# Reading the bL21 interface, one mutation at a time

## The target and its site

The target is the large ribosomal subunit protein bL21 from a member of the Chloroflexota; the sequence shown may be only one domain of it. Proteins of the bL21 family are components of the large subunit of the bacterial ribosome.

Target sequence: MHYAIIQSGGKQYKAIPGDVIDVDHLPDKEGKNITLKQVLLVANDDEILVGTPTVKGASVKAKVLEHYRGRKILVFKYIPRENYRRRKGHRQTYTRLQINKITVKSKE

Starting binder sequence: SKAERIRRLKKQYFQFIRELLEIYDELQEEAEEEEEDEEGEEEAEEEQRQIIRLMQTIAIEYERRIERIEQQ

The site is built mainly on β-strands, with loops at its edges. The target's I5, L40, L41, I48 and V50 supply a nonpolar surface. Around it lie charged and polar groups: K11, Q12 and K14 on the strands, and the acidic D45, D46 and E47 in a loop.

The binder is a 72-residue minibinder with two helices joined by an acidic loop. In the starting model, helix 1 places I17, R18 and L21 against the target's I48, with I17 also reaching V50 and L21 reaching L41. The binder's Y24 meets the target's I5 and hydrogen-bonds to Q12, while D25 forms a salt bridge with K14. From helix 2, I52 rests on L40, A59 on V50 and I60 on T52; Q56 hydrogen-bonds to the backbone of P53, and E38 pairs with R87.

Every structure and every outcome below is computed, not measured, so whether any of these designs really binds is unknown. The starting design is the first baseline, and a mutant replaces it only when it is predicted to bind better.

## Helix faces against the strands

M55L changes a helix 2 residue. In the baseline, M55 makes only light contact with the target's L41 and V50. Would the M55L mutant be preferred over the baseline for engaging the target?

Prediction: No; neither binds better, and the baseline stays. L55 keeps the same light contact with L41 and V50, although the binder's R18 loses its packing against I48. Leucine and methionine are both nonpolar and similar in size, which probably explains the small effect.

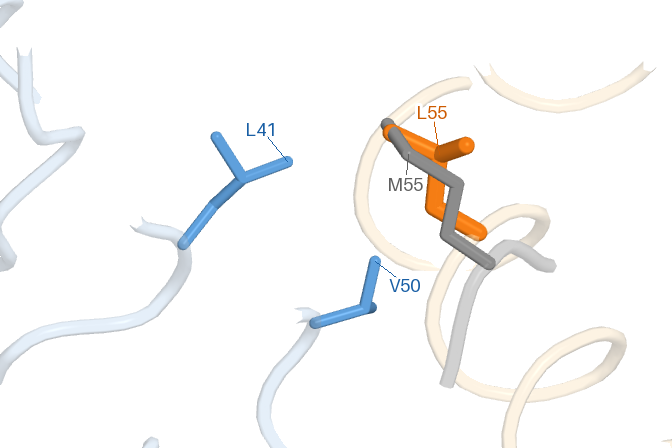
Close-up of M55L, with the old side chain in gray, the new one in orange and the target's L41 and V50 in blue. The close-ups each come from a single predicted structure, whose polar contacts are dashed; the text goes by what most predictions agree on, which may be fewer bonds.

F14L changes a helix 1 residue. The aromatic ring of F14 only grazes the target's I48. Briefly: F14L and binding?

Prediction: Improves it, plainly. The F14L mutant becomes the new baseline. L14 now rests firmly against I48, perhaps because the smaller aliphatic side chain fits more closely beside isoleucine than the bulky ring does.

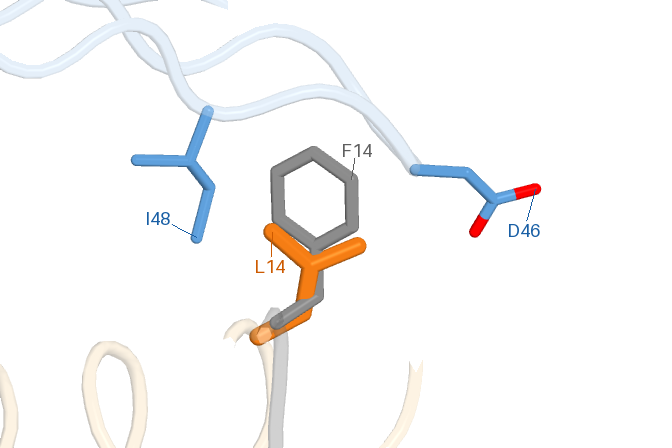
Close-up of F14L, with the target's D46 and I48.

E41D shortens an acidic side chain in helix 2. In the baseline, E41 has no lasting contact with the target. Will the target be bound less tightly after E41D?

Prediction: Yes, less tightly, so the baseline is kept. D41 does not contact the target either. The one recorded loss is elsewhere: the hydrogen bond from the binder's Y24 to the target's Q12. That may contribute, but the contacts do not show how a change at position 41 would cause it.

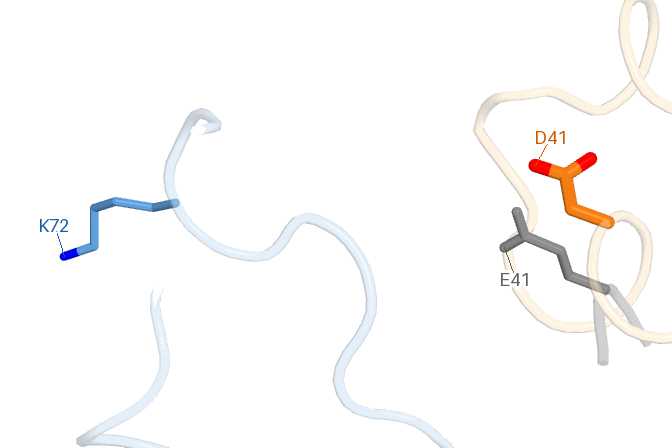
Close-up of E41D, with the target's K72.

A59G removes a small side chain from helix 2. A59 sits against the target's V50. Does A59G undermine what the baseline already does well against the target?

Prediction: Yes, it undermines it, and the baseline stands. G59 loses the V50 contact. The binder's L14 also loses its hold on I48, and Y24 its hydrogen bond to Q12. Glycine has no side chain to offer V50, which likely accounts for part of the drop.

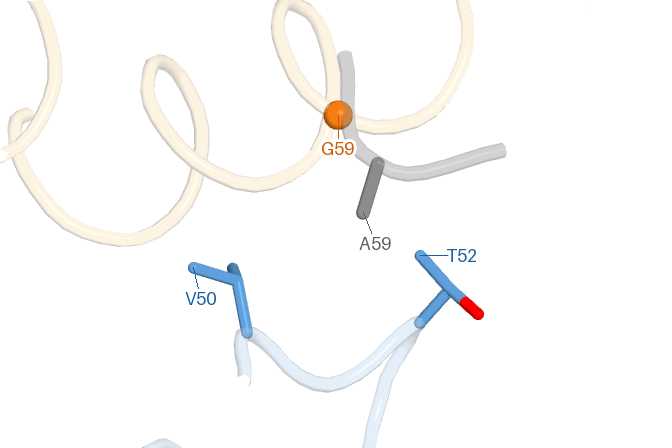
Close-up of A59G, with the target's V50 and T52.

## The acidic turn and the charged edge of helix 1

E38P falls at the start of helix 2. E38 pairs with R87 in the starting model, but in the current baseline it has no lasting contact with the target. Would the E38P mutant be preferred over the baseline?

Prediction: No; neither binds better, and the baseline is unchanged. P38 makes no lasting contact, and the binder's L14 loses its packing on I48. Proline often disrupts the middle of a helix but is easier to accommodate at the beginning, which may be why this mutation is tolerated.

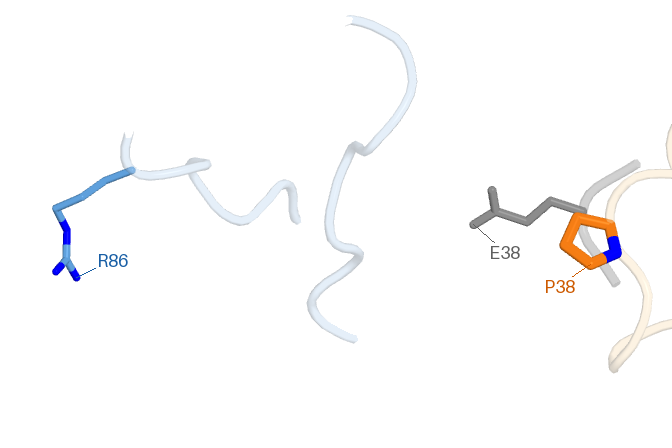
Close-up of E38P, with the target's R86.

Y13K swaps an aromatic residue in helix 1 for a positively charged one. The binder's Y13 makes slight contact with the target's V50. Briefly: Y13K and binding?

Prediction: Impairs it, by a large margin. The baseline remains. K13 loses the touch on V50, and a charged lysine is probably a poor match for that nonpolar residue. Still, the predicted loss looks larger than one slight contact would explain.

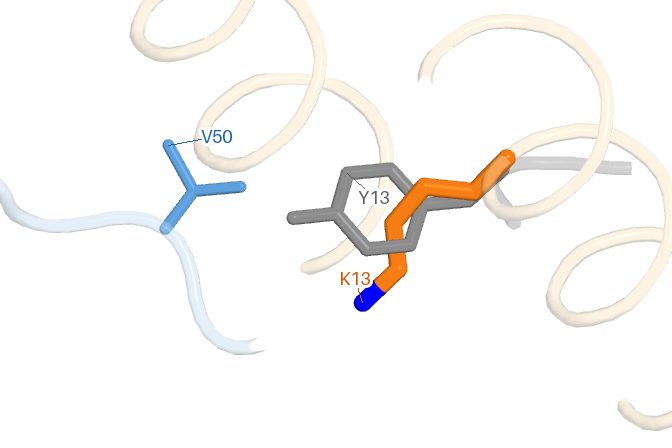
Close-up of Y13K, with the target's V50.

R18Y replaces a positive charge in helix 1 with an aromatic ring. R18 lies against the target's I48. Will the target be bound less tightly after R18Y?

Prediction: Yes, less tightly, and the mutation is not carried forward. Y18 keeps I48 and adds the target's M1, while the binder's L14 loses I48. Extra contact at position 18 does not rescue the mutant. One possible reason is the loss of a positive charge near the target's acidic D45, D46 and E47.

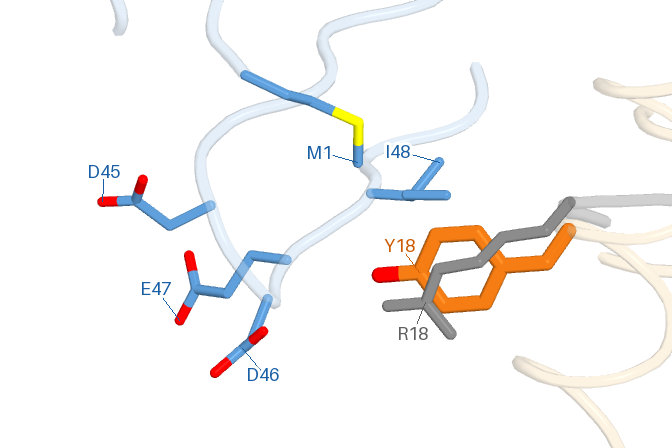
Close-up of R18Y, with the target's M1, D45, D46, E47 and I48.

E35K reverses a charge in the loop between the helices. E35 has no lasting contact with the target. Does E35K undermine what the baseline already does well?

Prediction: No, it keeps pace, without displacing the baseline. K35 is also free of lasting contact. The binder's R18 gains a hydrogen bond to the backbone of the target's D46, yet no overall benefit is predicted. The residue's distance from the main contacts probably explains why even a charge reversal matters little.

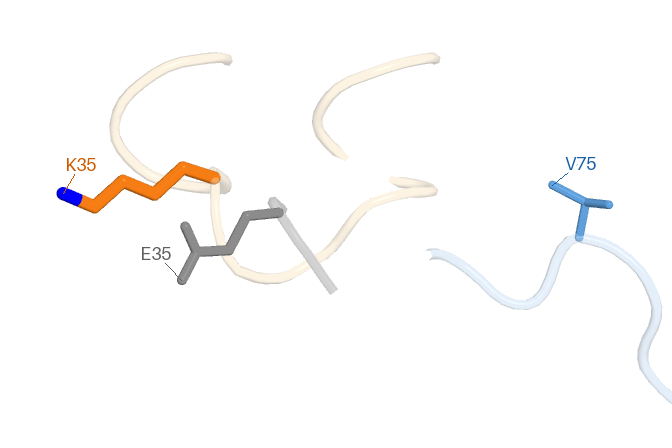
Close-up of E35K, with the target's V75.

D25Q removes a negative charge from helix 1. D25 forms a salt bridge with the target's K14. Would the D25Q mutant be preferred over the baseline for engaging the target?

Prediction: No, the baseline binds better, and by a wide margin, so it stays. Q25 has only a faint contact with K14. Glutamine is polar but uncharged, so it cannot form a salt bridge with lysine, and that loss is the likely reason.

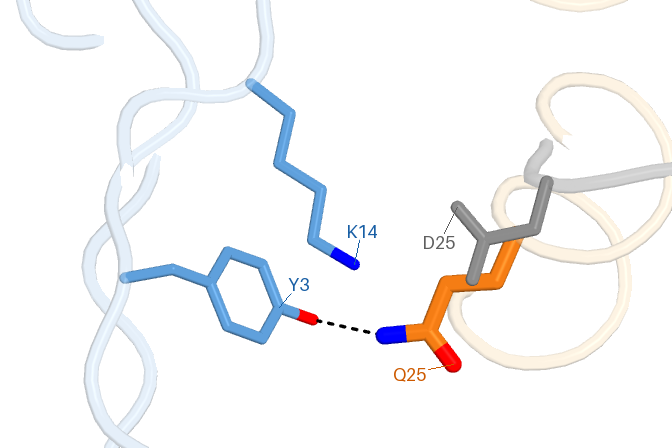
Close-up of D25Q, with the target's Y3 and K14.

## The strand face around I5 and the loop between the helices

I52M exchanges one nonpolar side chain in helix 2 for another. In the current baseline, I52 packs against the target's I5. Briefly: I52M and binding?

Prediction: Improves it, plainly, and the I52M mutant becomes the baseline. M52 keeps I5 and adds Q12 and L40, although the binder's L14 loses its contact with I48. Methionine's longer, more flexible side chain probably helps it reach more of this surface.

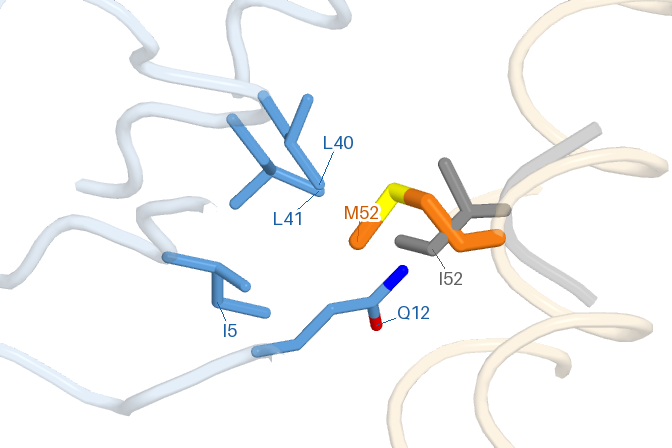
Close-up of I52M, with the target's I5, Q12, L40 and L41.

E36G places glycine in the loop between the helices. E36 has no lasting contact with the target. Will the target be bound less tightly after E36G?

Prediction: No, equally tightly, and the baseline is retained. G36 makes no lasting contact either. Nothing at the interface appears to depend on this side chain, which fits the flat result.

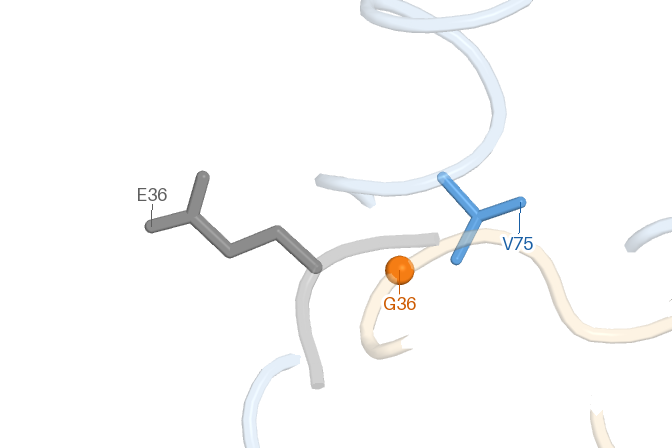
Close-up of E36G, with the target's V75.

E35P puts a rigid residue in the same loop. As before, E35 has no lasting contact with the target. Does E35P undermine what the baseline already does well?

Prediction: No, it keeps pace, and the baseline does not change. P35 stays clear of the target. As with lysine at this position, the likely reason is that the side chain plays no direct part in the interface.

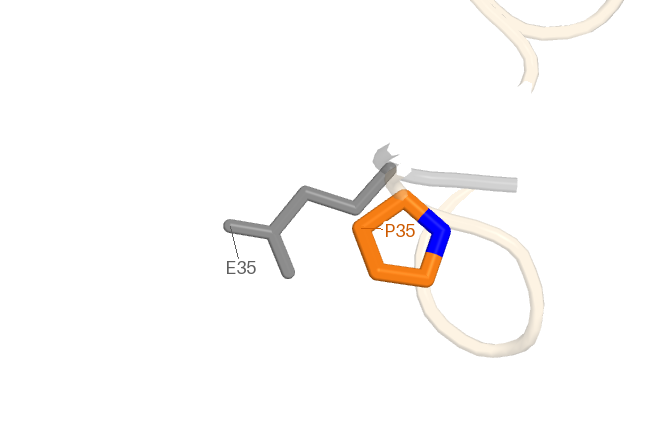
Close-up of E35P; no target residue is close enough to be drawn.

Y24W enlarges an aromatic residue in helix 1. Y24 packs against the target's I5 and hydrogen-bonds to Q12. Would the Y24W mutant be preferred over the baseline for engaging the target?

Prediction: Yes, it binds better, by a plain margin, and becomes the new baseline. W24 retains both interactions and also packs against the target's Q12, Y13 and K14. Elsewhere, the binder's L14 regains I48, R18 hydrogen-bonds to the backbone of D45, and E45 packs against K11. Tryptophan's larger aromatic surface probably accounts for the wider contact at position 24.

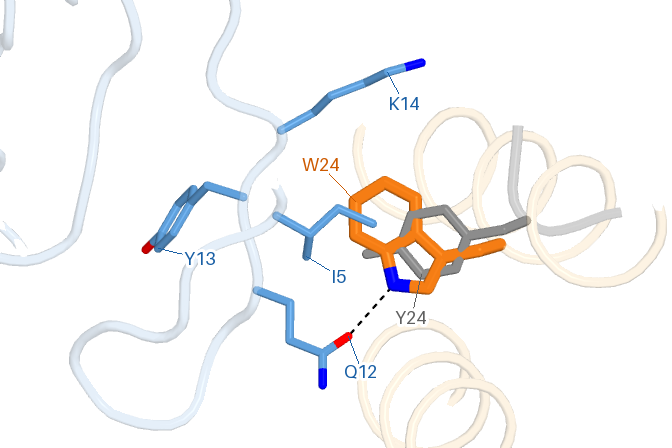
Close-up of Y24W, with the target's I5, Q12, Y13 and K14.

## Outer helix 2, the K14 contact and the helix junction

A59Y puts a large aromatic residue where alanine packs against the target's V50. Briefly: A59Y and binding?

Prediction: No effect, so the baseline stays. Y59 still packs against V50. The binder's Y13 gains a hydrogen bond to the backbone of I48, and L14 packs against E47, but I17 loses V50. These gains and losses may roughly cancel.

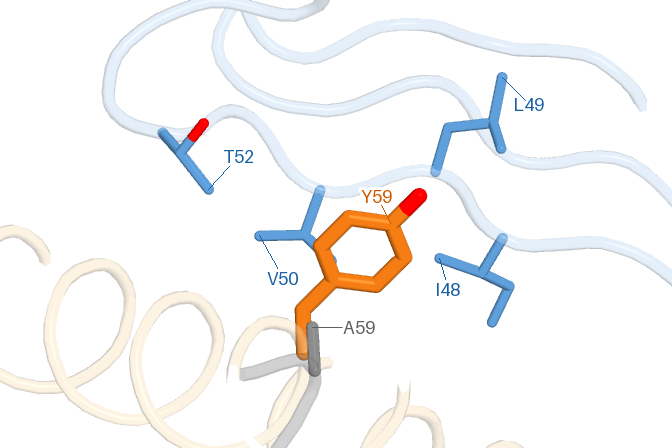
Close-up of A59Y, with the target's I48, L49, V50 and T52.

E63R reverses a charge in helix 2. E63 has no lasting contact with the target. Will the target be bound less tightly after E63R?

Prediction: No, equally tightly, and the baseline holds. R63 makes no lasting contact, but the binder settles into a somewhat different placement on the target. That shift makes it hard to assign the result to this side chain, and the contacts offer no clear reason.

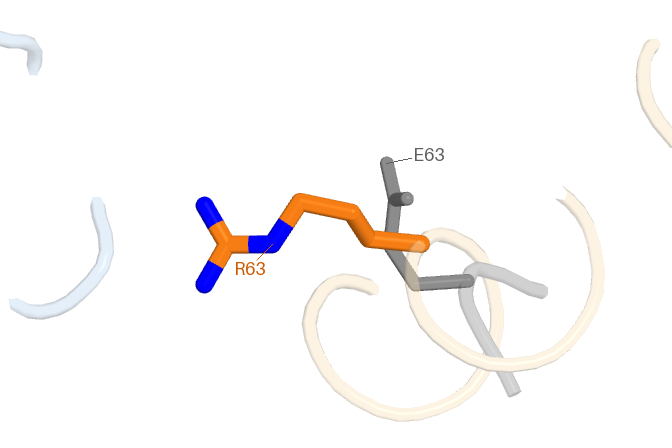
Close-up of E63R; no target residue is close enough to be drawn.

D25E lengthens the acidic side chain that forms a salt bridge with the target's K14. Does D25E undermine what the baseline already does well against the target?

Prediction: No, it keeps pace, though the baseline is not replaced. E25 preserves the salt bridge. Aspartate and glutamate carry the same negative charge, which is probably what matters most here, given the large predicted loss with uncharged glutamine.

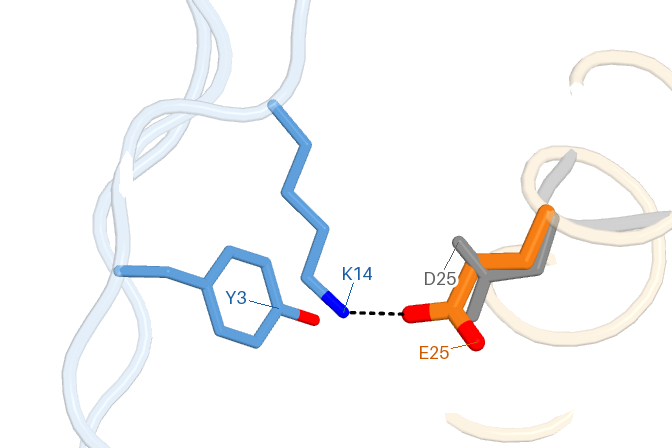
Close-up of D25E, with the old binder laid onto the new pose and the target's Y3 and K14.

E34D shortens an acidic side chain at the end of helix 1. E34 has no lasting contact with the target. Would the E34D mutant be preferred over the baseline?

Prediction: No; neither binds better, and the baseline carries on. D34 makes no lasting contact. The charge is unchanged and the side chain is not engaged, so a flat result is unsurprising.

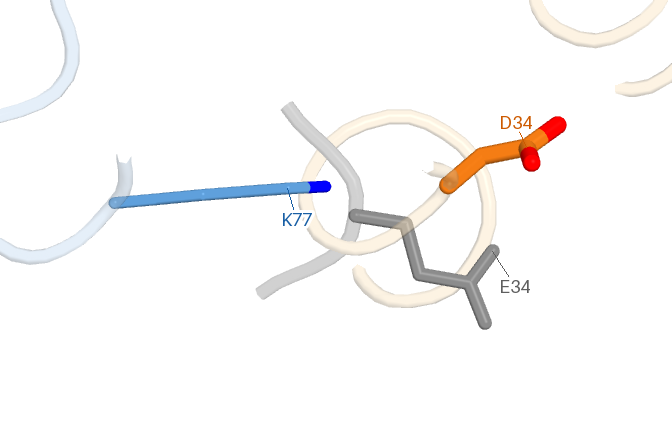
Close-up of E34D, with the target's K77.

D37I replaces an acidic loop residue with a nonpolar one, just before helix 2. D37 has no lasting contact with the target. Briefly: D37I and binding?

Prediction: Impairs it, plainly, and the baseline remains. I37 gains only a slight touch on the target's K77. A nonpolar side chain is a weak partner for charged lysine, and losing the negative charge may also hurt, but the contacts do not settle the matter.

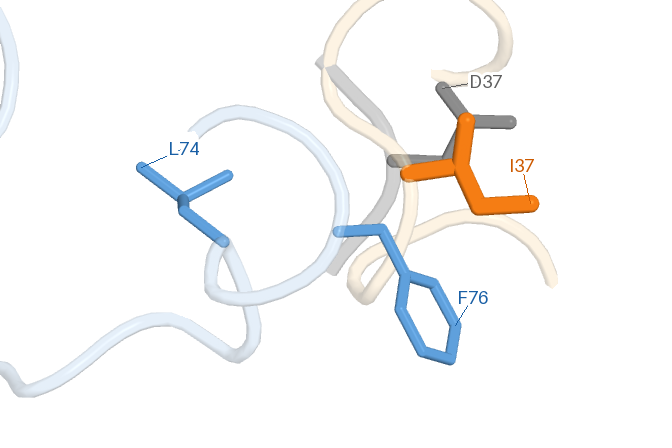
Close-up of D37I, with the target's L74 and F76.

E38D shortens the acidic side chain at the start of helix 2. In the current baseline, E38 lightly touches the target's K72, V75 and H90. Will the target be bound less tightly after E38D?

Prediction: No, equally tightly, and the baseline is kept. D38 loses those light touches, and the binder's R18 loses its hydrogen bond to the backbone of D45. The shorter side chain probably cannot reach as far, but the lost contacts seem to carry little weight in the prediction.

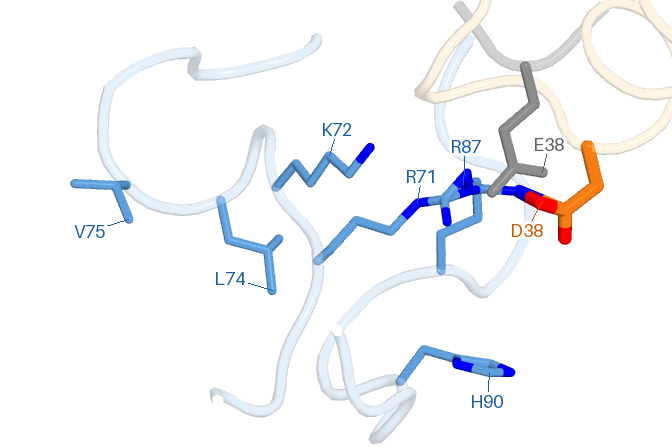
Close-up of E38D, with the target's R71, K72, L74, V75, R87 and H90.

## The complete interface

The best design overall is the Y24W mutant, which also carries F14L and I52M. It is predicted to bind far better than the starting design, and its modelled interface is a confident one.

Final binder sequence: SKAERIRRLKKQYLQFIRELLEIWDELQEEAEEEEEDEEGEEEAEEEQRQIMRLMQTIAIEYERRIERIEQQ

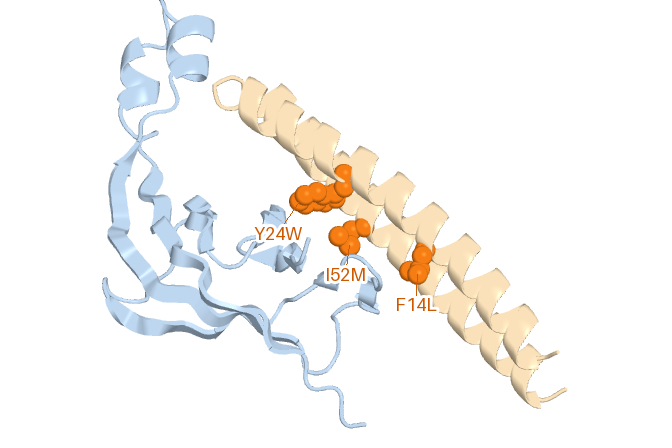
The whole final complex, with the target in pale blue, the binder in pale orange and the side chains that differ from the start as orange spheres.

## What this target wants from a binder

The predictions favor a nonpolar center with matched charges around it. On helix 1, position 14 favors leucine over phenylalanine, although its contact with I48 comes and goes between models. Position 24 favors a large aromatic: tyrosine serves, and tryptophan does better while covering I5, Q12, Y13 and K14. Position 25 needs a negative charge for K14; aspartate and glutamate perform alike, while glutamine is far worse.

On helix 2, position 52 favors methionine over isoleucine, with contacts to I5, Q12 and L40. Position 55 accepts methionine or leucine near L41. Position 59 needs some side chain against V50: alanine and tyrosine rank alike, and glycine is worse.

Other contacts in the final model are plausible supports, but no mutation tests them directly. The binder's I17 packs against I48 and V50, L21 against L41, and I60 against T52. K10 pairs with E47, E45 pairs with K11, and R49 hydrogen-bonds to the backbone of G10.

The predictions advise against lysine at position 13 and tyrosine at position 18, where arginine can hydrogen-bond to the backbone of D45. They also disfavor isoleucine at position 37 and aspartate at position 41, though the contacts explain these two results poorly. By contrast, the tested changes at positions 34, 35, 36, 38 and 63 make little predicted difference, so they look like less promising places to seek tighter binding.